A nanobody against a bacterial GIY-YIG nuclease family protein

The surface we are looking at belongs to a bacterial GIY-YIG nuclease family protein. Our nanobody covers a patch of helix, strands and loops, where tyrosines and a leucine lie among aspartates and arginines. All structures and outcomes here are model predictions, and experiments might disagree.

Here is the target: MLVEFFPIEDVDSRVTQKSPGVYLFSRDGRTVAYVGRADNDIRTQIKQLVCDDYGYPYCFFEYTSSAKDAYVKECEYYHKYVPSDNTHHPTPPPGTNWKCPVVGCPLP

And here is the starting binder: EVQLVESGGGLVQPGGSLRLSCTASGMIYDLHVMGWYRQAPGNQRELAATIFRSGSTKYADSVKGRFTISRDKNTVYLQMNSLKPEDTAVYYCHLREYSHLGGSTDYWGQGTQVTVSS

Predicted starting complex, target first:
């Protein structure tokens, strides 16, 4: 199923809750270029990137119930889309023992 | 912690060229930008060029068309052509890293001197 990206200009109307979450960026609105997560506040974090003119015109996001769920979704999207701009596997927060849930991932 | 090491500065005549390089080491999150700032004597540090994770670039108006920023993995380059005396400054490598907890951290190199003089 294709990701339903929205223009980065719509972030304020689309991302309305302080919540952990996972996000995707795209250059063309079709191909996933980058996968990231917010451990606390996806609204503020995406808005900061937009204000810093980070250079991706399209965004997609999902709220998650916890930072752990955000990490899990980040891993799943990282493996699913193999984004061109991610050069490292997602890293859990320091002091956690969370592991990538994806079967066949070379990182335990 | 991220460490930045610059090289490539020096003395050059007006119209000449220099190529700066900066290598970033340490644990670097993928969500970051790299760039070059410069500071002439008596002035504030100002942006010269930025390269974003997306591949997009941004330049100060004063260097547009003469400077080219590029990147190969953890090394960023600044090709400086048609140098003018006004380009004389200490050039600092910069990395801004965005946290999963929110906010950002700025890392700076020690700087490399570029002098454009006859």
């Amino acid at each position: 199923m294709l990701v339903e990206f929205f223009p980065i200009e719509d972030v304020d109307s689309r991302v309305t809750q302080k919540s952990p979450g996972v996000y995707l960026f795209s250059r063309d609105g079709r191909t996933v270029a980058y996968v990231g997560r917010a451990d606390n506040d996806i609204r503020t974090q995406i808005k900061q990137l937009v204000c810093d003119d980070y250079g991706y015109p399209y965004c997609f996001f999902e709220y998650t119930s916890s930072a752990k769920d955000a990490y899990v979704k980040e891993c799943e999207y990282y493996h699913k889309y193999v984004p061109s701009d991610n050069t490292h596997h997602p890293t859990p927060p320091p002091g956690t023992n969370w592991k990538c849930p994806v079967v066949g991932c070379p990182l335990p | 912690e991220v460490q930045l090491v610059e090289s490539g500065g020096g003395l050059v005549q007006p119209g000449g060229s220099l190529r700066l390089s900066c290598t970033a080491s340490g644990m670097i999150y993928d969500l970051h930008v790299m760039g070059w700032y410069r500071q002439a004597p008596g002035n504030q540090r100002e942006l010269a060029a930025t390269i974003f994770r997306s591949g997009s670039t941004k330049y100060a108006d004063s260097v547009k068309g003469r400077f080219t920023i590029s990147r190969d993995k953890n090394t960023v380059y600044l090709q400086m052509n048609s140098l003018k005396p006004e380009d004389t400054a200490v050039y600092y490598c910069h990395l801004r890293e965005y946290s999963h907890l929110g906010g950002s951290t700025d890392y700076w190199g020690q700087g490399t001197q570029v002098t454009v003089s006859s």

Numbering is sequential along each chain. The binder's CDR1 lies against the target's Tyr34, Leu49 and Tyr54, CDR2 meets the loop around that Tyr54, and CDR3 stretches from the target's Asp52 to its Asp39. We compare each mutant with the baseline, the best design so far.

We begin with leucine in place of the binder's Ser99, a CDR3 residue that only grazes the target's Gln45. With leucine there, the binder is predicted to bind about the same, so the baseline stays. The mutant's pose is uncertain, leaving no contacts to interpret.

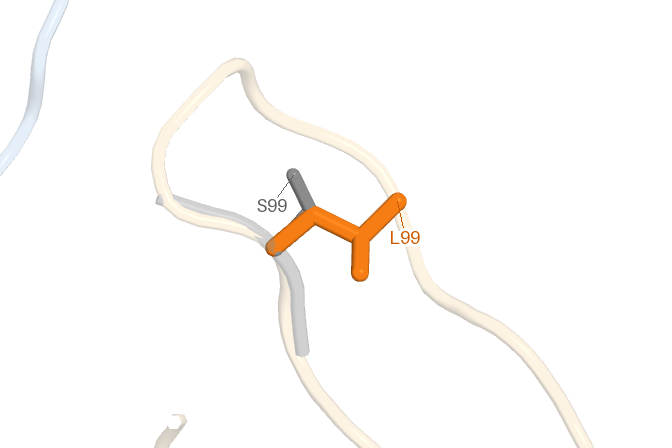
Leucine in place of Ser99, with no target residue close enough to draw; close-ups show old side chains gray, new ones orange and target residues blue. In every panel, a dashed line is a polar contact in that particular model; the text counts only contacts that most of the models share.

Next come lysine in place of Phe52 in CDR2, with valine in place of Tyr98 and glutamine in place of Gly103 in CDR3. Phe52 rests against the target's Asp53 and Tyr54. Tyr98 lies against the target's Leu49 and Tyr54 and hydrogen-bonds to Asp52, while Gly103's backbone bonds to Gln48. Once these mutations are made, the binder should grip about as tightly as the baseline, which we keep. Lysine retains the Asp53 contact, valine keeps the nonpolar contacts but loses Asp52, and glutamine finds no lasting partner. A new backbone bond from the binder's His100 to the target's Gln45 may offset some losses.

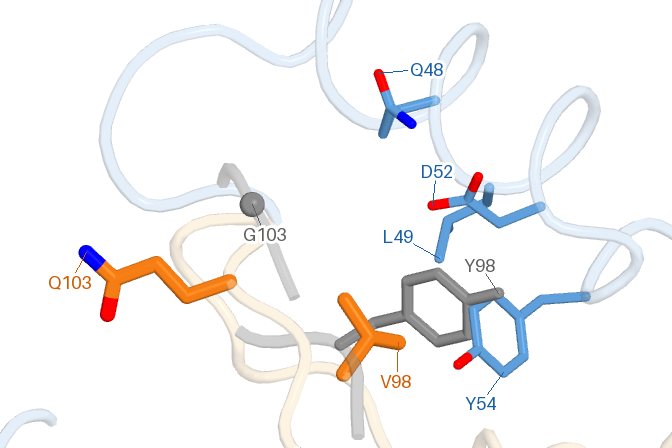
Valine in place of Tyr98 and glutamine in place of Gly103, with the target's Gln48, Leu49, Asp52 and Tyr54.

Now take alanine in place of Ser54, proline in place of Ser99 and arginine in place of Gly102. The binder's Ser54, in CDR2, nestles against the target's Gly55 and Tyr56, hydrogen-bonding to the Gly55 backbone and, through its own backbone, to Arg27. Ser99 and Gly102 merely brush the target's helix. The predicted change in binding is a decrease, and no reliable pose emerges. Alanine lacks a hydroxyl and proline constrains a loop, but we cannot separate the causes.

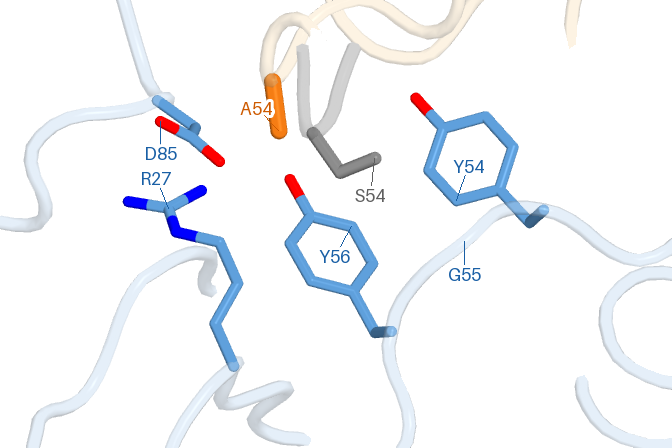
Alanine in place of Ser54, with the target's Arg27, Tyr54, Gly55, Tyr56 and Asp85.

Consider lysine in place of Leu31 and isoleucine in place of Arg96. In CDR1, Leu31 sits against the target's Tyr34, Leu49 and Tyr54; in CDR3, Arg96 hardly reaches the target's Asp52. As long as both mutations are included, the binder is expected to track the baseline closely, and neither is kept. With the pose unresolved, we cannot tell how a charge is accommodated in that nonpolar patch.

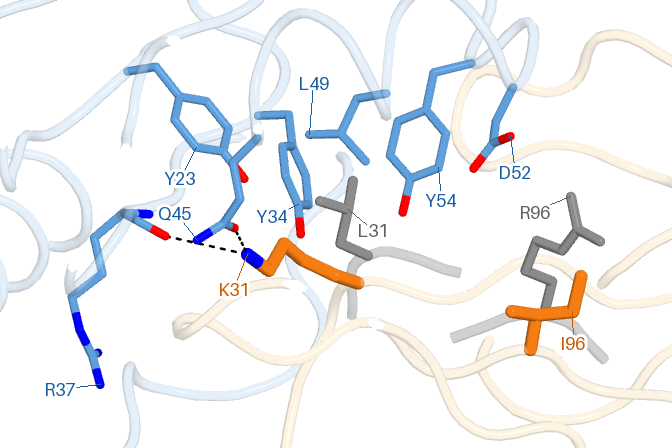
Lysine in place of Leu31 and isoleucine in place of Arg96, with target residues including Tyr34, Leu49, Asp52 and Tyr54.

We turn to isoleucine in place of Leu101, which leans from CDR3 onto the target's Asp39. What this produces in the model is essentially unaltered binding, so the baseline stands. Isoleucine makes the same contact, as we might expect from a similarly sized hydrocarbon.

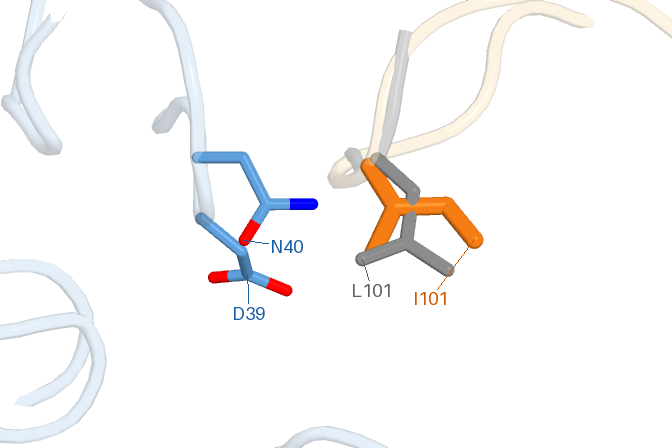
Isoleucine in place of Leu101, with the target's Asp39 and Asn40.

Another mutant has arginine in place of Ser54, valine in place of Ser99 and tyrosine in place of Gly102. Again, Ser54 bonds to the target's Arg27 and Gly55, while the other two skim the helix near Gln45. The combination is predicted to impair binding, and we drop it. There is no dependable pose; added bulk, or a positive charge near the target's Arg27, could be responsible.

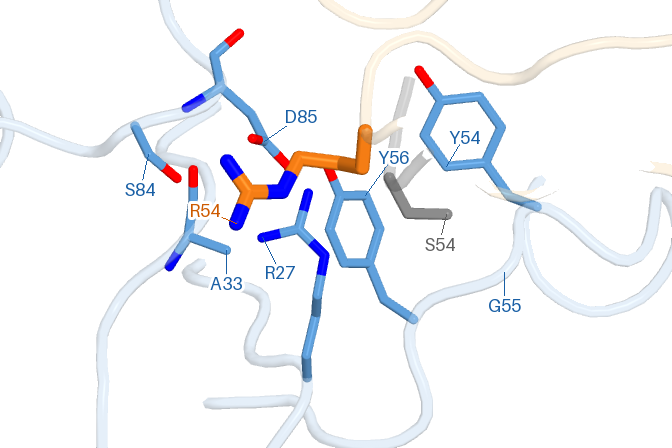
Arginine in place of Ser54, laid onto the earlier design's pose, with target residues including Arg27, Gly55 and Tyr56.

Now we put serine in place of Leu101, the residue resting on the target's Asp39. With serine there, the binder is predicted to bind better, and this becomes the baseline. The side-chain contact with Asp39 gives way to a hydrogen bond from the binder's backbone to the target's Asn40. A small polar residue probably suits this polar edge better than leucine or isoleucine does.

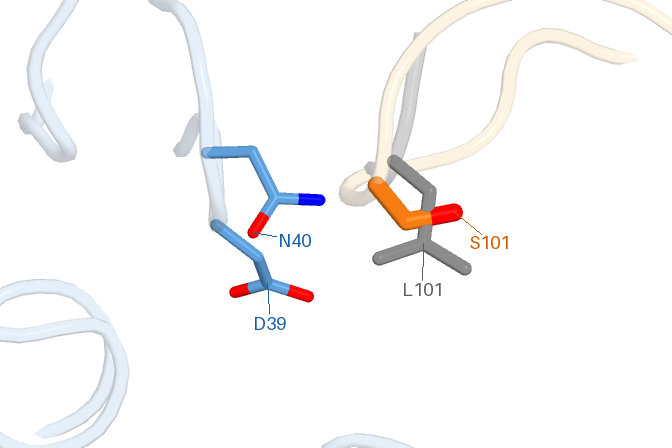
Serine in place of Leu101, with the target's Asp39 and Asn40.

Next we pair lysine in place of Phe52 with tyrosine in place of His100. Phe52 covers the target's Asp53 and Tyr54, while His100, in CDR3, lies against the target's Arg37 and makes a backbone-to-backbone bond with Asp39. Once both are made, the predicted grip is looser than the baseline's, and we keep neither. The pose is unsettled. This lysine appeared earlier in a neutral mutant, which casts suspicion on the larger tyrosine without isolating it.

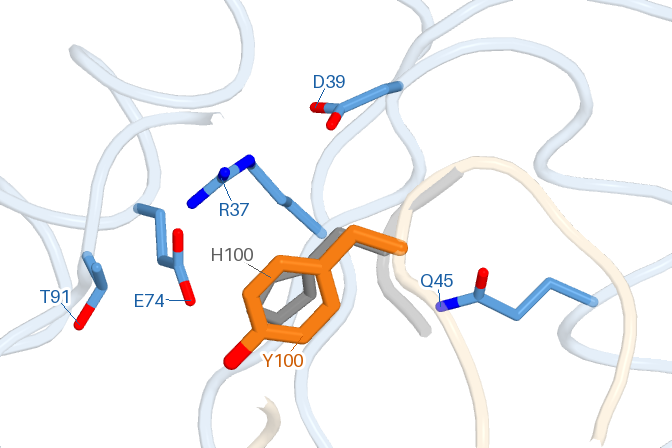
Tyrosine in place of His100, with target residues including Arg37, Asp39 and Gln45.

Then come tyrosine in place of His32 in CDR1 and glutamine in place of Glu97 in CDR3. His32 bonds through its backbone to the target's Tyr54, and Glu97 has no consistent partner. The predicted change in binding is an increase, so both join the baseline. Neither new residue makes much contact, but backbone bonds appear from the binder's Asp30 to the target's Tyr34 and from the binder's Ser99 to Gln45. The effect may be indirect, through loop shape or reduced negative charge near an aspartate-rich surface.

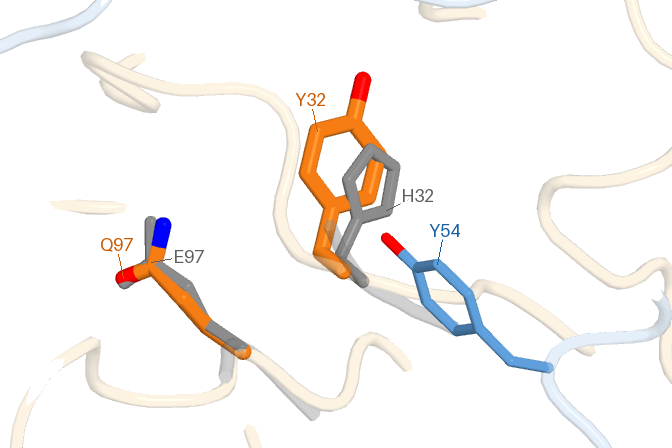
Tyrosine in place of His32 and glutamine in place of Glu97, with the target's Tyr54.

Take threonine in place of Phe52, whose ring lies over the target's Asp53 and Tyr54. As long as threonine is included, the binder is expected to underperform the baseline, so phenylalanine stays. Threonine touches the target's Tyr54 and bonds to its backbone, but leaves Asp53, and the binder's Ser54 loses its bond to Gly55. Perhaps this position needs more reach, which phenylalanine and lysine both offer.

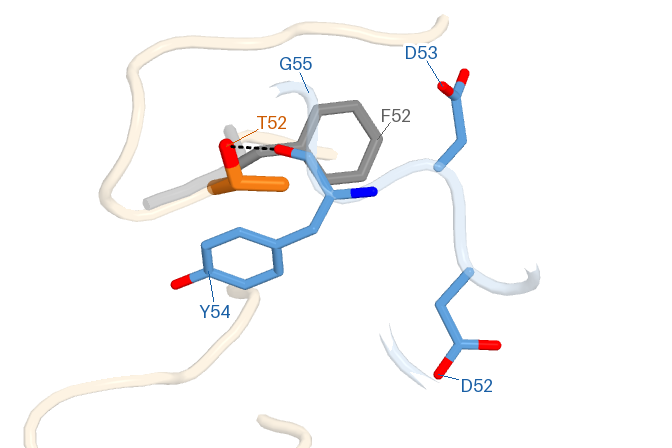
Threonine in place of Phe52, with the target's Asp52, Asp53, Tyr54 and Gly55.

Now we have phenylalanine in place of Leu31 and leucine in place of Ser54. Leu31 occupies the target's patch of Tyr34, Leu49 and Tyr54, and Ser54 now bonds to the target's Tyr54 backbone as well as Arg27 and Gly55. What the pair produces is much weaker predicted binding, and we discard it. No trustworthy pose forms, though either larger side chain could crowd its site.

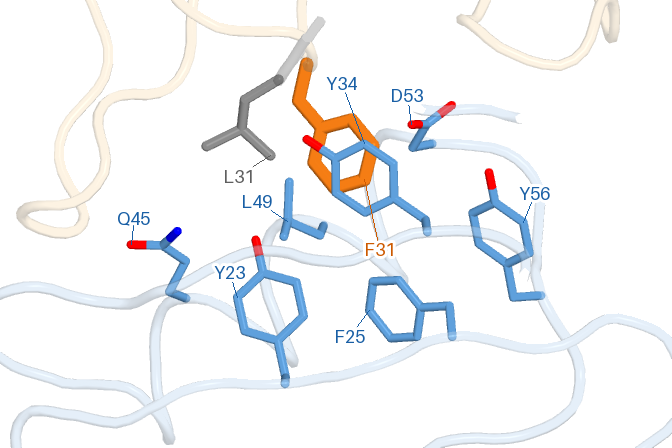
Phenylalanine in place of Leu31, with target residues including Tyr23, Tyr34, Leu49 and Tyr56.

Consider phenylalanine in place of Tyr98, which contacts the target's Gln48, Leu49 and Tyr54 and hydrogen-bonds to Asp52. This is predicted to impair binding, and the baseline holds. The ring keeps most of its neighbors, but the Asp52 bond disappears, as do the backbone bonds from the binder's Asp30 and Ser99. The hydroxyl seems to help in this setting, although the earlier valine mutant, with other mutations alongside, managed without it.

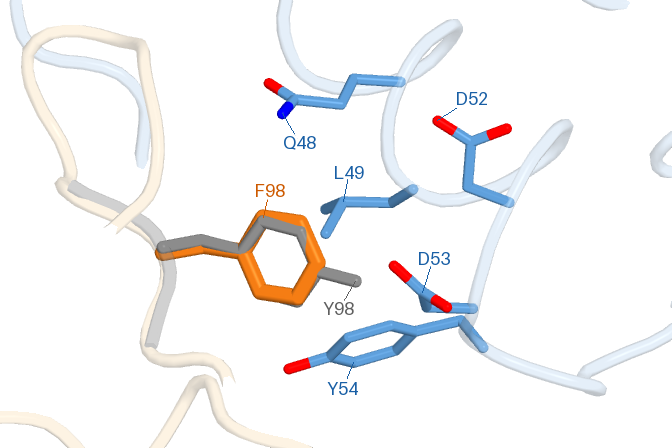
Phenylalanine in place of Tyr98, with the target's Gln48, Leu49, Asp52, Asp53 and Tyr54.

Next is glutamate in place of Ser54, the serine bonded to the target's Arg27, Tyr54 and Gly55. With glutamate there, the binder is predicted to bind far worse, so it is not adopted. We get no convincing pose. Despite the nearby positive Arg27, a long acidic side chain may not fit where serine sits in this arrangement.

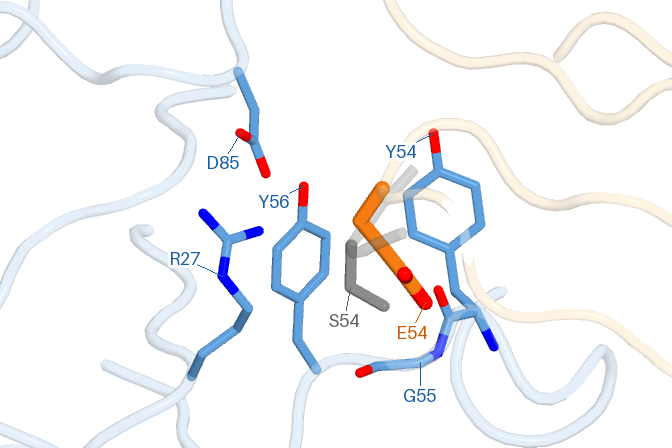
Glutamate in place of Ser54, with the target's Arg27, Tyr54, Gly55, Tyr56 and Asp85.

We also try valine in place of Ser54, against that same target loop. Once this is made, the modelled grip is far looser than the baseline's, and serine stays. The pose is again undetermined. Since valine is uncharged and fairly compact, the baseline's pose probably depends on serine's hydroxyl, its very small size, or both.

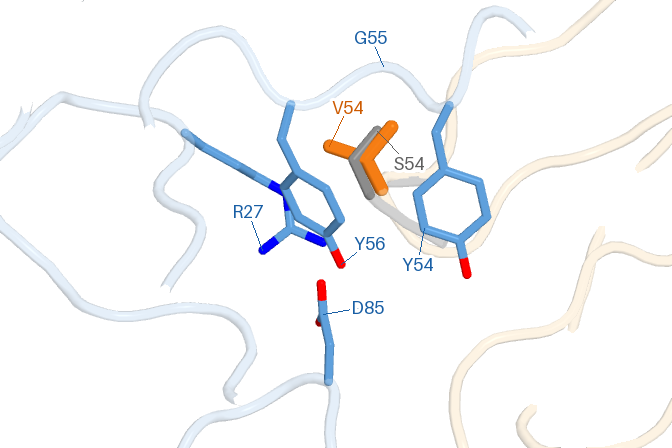
Valine in place of Ser54, with the target's Arg27, Tyr54, Gly55, Tyr56 and Asp85.

Now take valine in place of Leu31, lysine in place of Arg96 and lysine in place of Tyr98. Leu31 and Tyr98 both contact the target's Leu49 and Tyr54, and Arg96 by now forms a salt bridge with the target's Asp52. The predicted change in binding is a large decrease, and none is retained. Lacking a firm pose, we can only suggest that altering both residues over the nonpolar patch at once is costly.

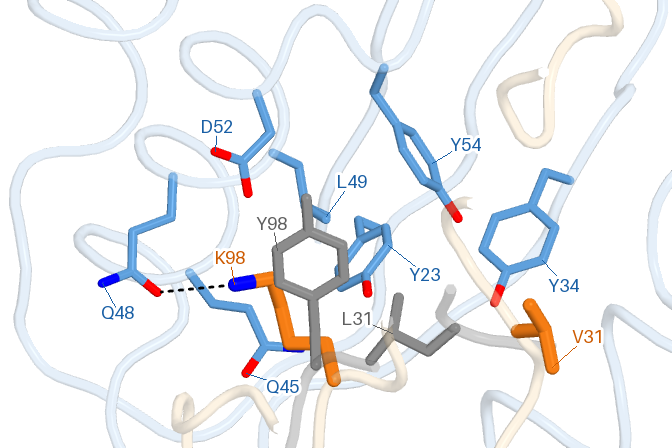
Lysine in place of Tyr98 and valine in place of Leu31, with target residues including Tyr34, Leu49, Asp52 and Tyr54.

Then we combine lysine in place of Val33, glutamate in place of Ser54 and phenylalanine in place of Tyr98. Val33, in CDR1, touches the target's Tyr54; Ser54 holds the target's Arg27 and Gly55; Tyr98 covers Leu49 and bonds to Asp52. As long as all three are included, the binder is predicted to outbind the baseline by far, and this mutant replaces it. The pose shifts. Lys33 bonds to the backbone of the target's Asp52 and Asp53, Glu54 forms a salt bridge with the target's Arg27, and Phe98 meets the target's Gln45, Leu49 and Tyr54. The glutamate and phenylalanine each lowered predicted binding alone, so lysine may favor a pose that suits them. It is never tested alone, however, and the credit belongs to the combination.

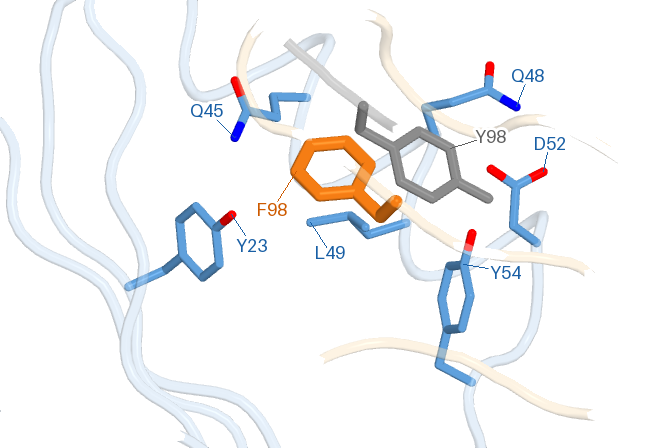
Phenylalanine in place of Tyr98, with target residues including Gln45, Leu49, Asp52 and Tyr54.

That mutant is the best overall, with a confidently modelled interface and far better predicted binding than the start. It carries Tyr32, Lys33, Glu54, Gln97, Phe98 and Ser101.

Here is its sequence: EVQLVESGGGLVQPGGSLRLSCTASGMIYDLYKMGWYRQAPGNQRELAATIFREGSTKYADSVKGRFTISRDKNTVYLQMNSLKPEDTAVYYCHLRQFSHSGGSTDYWGQGTQVTVSS

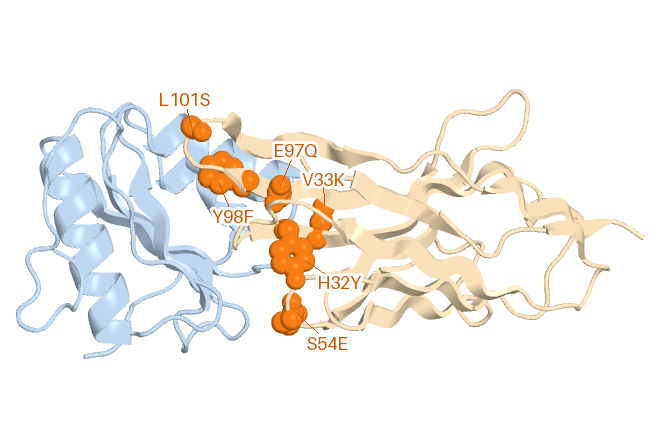
The whole final complex, target pale blue and binder pale orange, with side chains that differ from the start as orange spheres.

So what does this target want? The predictions favor nonpolar cover over its Tyr34, Leu49 and Tyr54, shared among the binder's Leu31, Phe52 and Phe98. Around that, they favor complementary charges: the binder's Lys33, Lys58 and Arg96 at the target's Asp52 and Asp53, the binder's Arg53 at Asp85, and the binder's Glu54 at Arg27. At the edges, the binder's Asp30 bonds to the target's Thr87 and His88, and its His100 to Asp39, with a small polar residue preferred at binder position 101.

The predictions argue against shortening the binder's Phe52 to threonine, and against replacing its Ser54 or removing Tyr98's hydroxyl in isolation. Glutamate and phenylalanine at those positions are favored only together with Lys33, in the shifted pose, so carry the three as a set.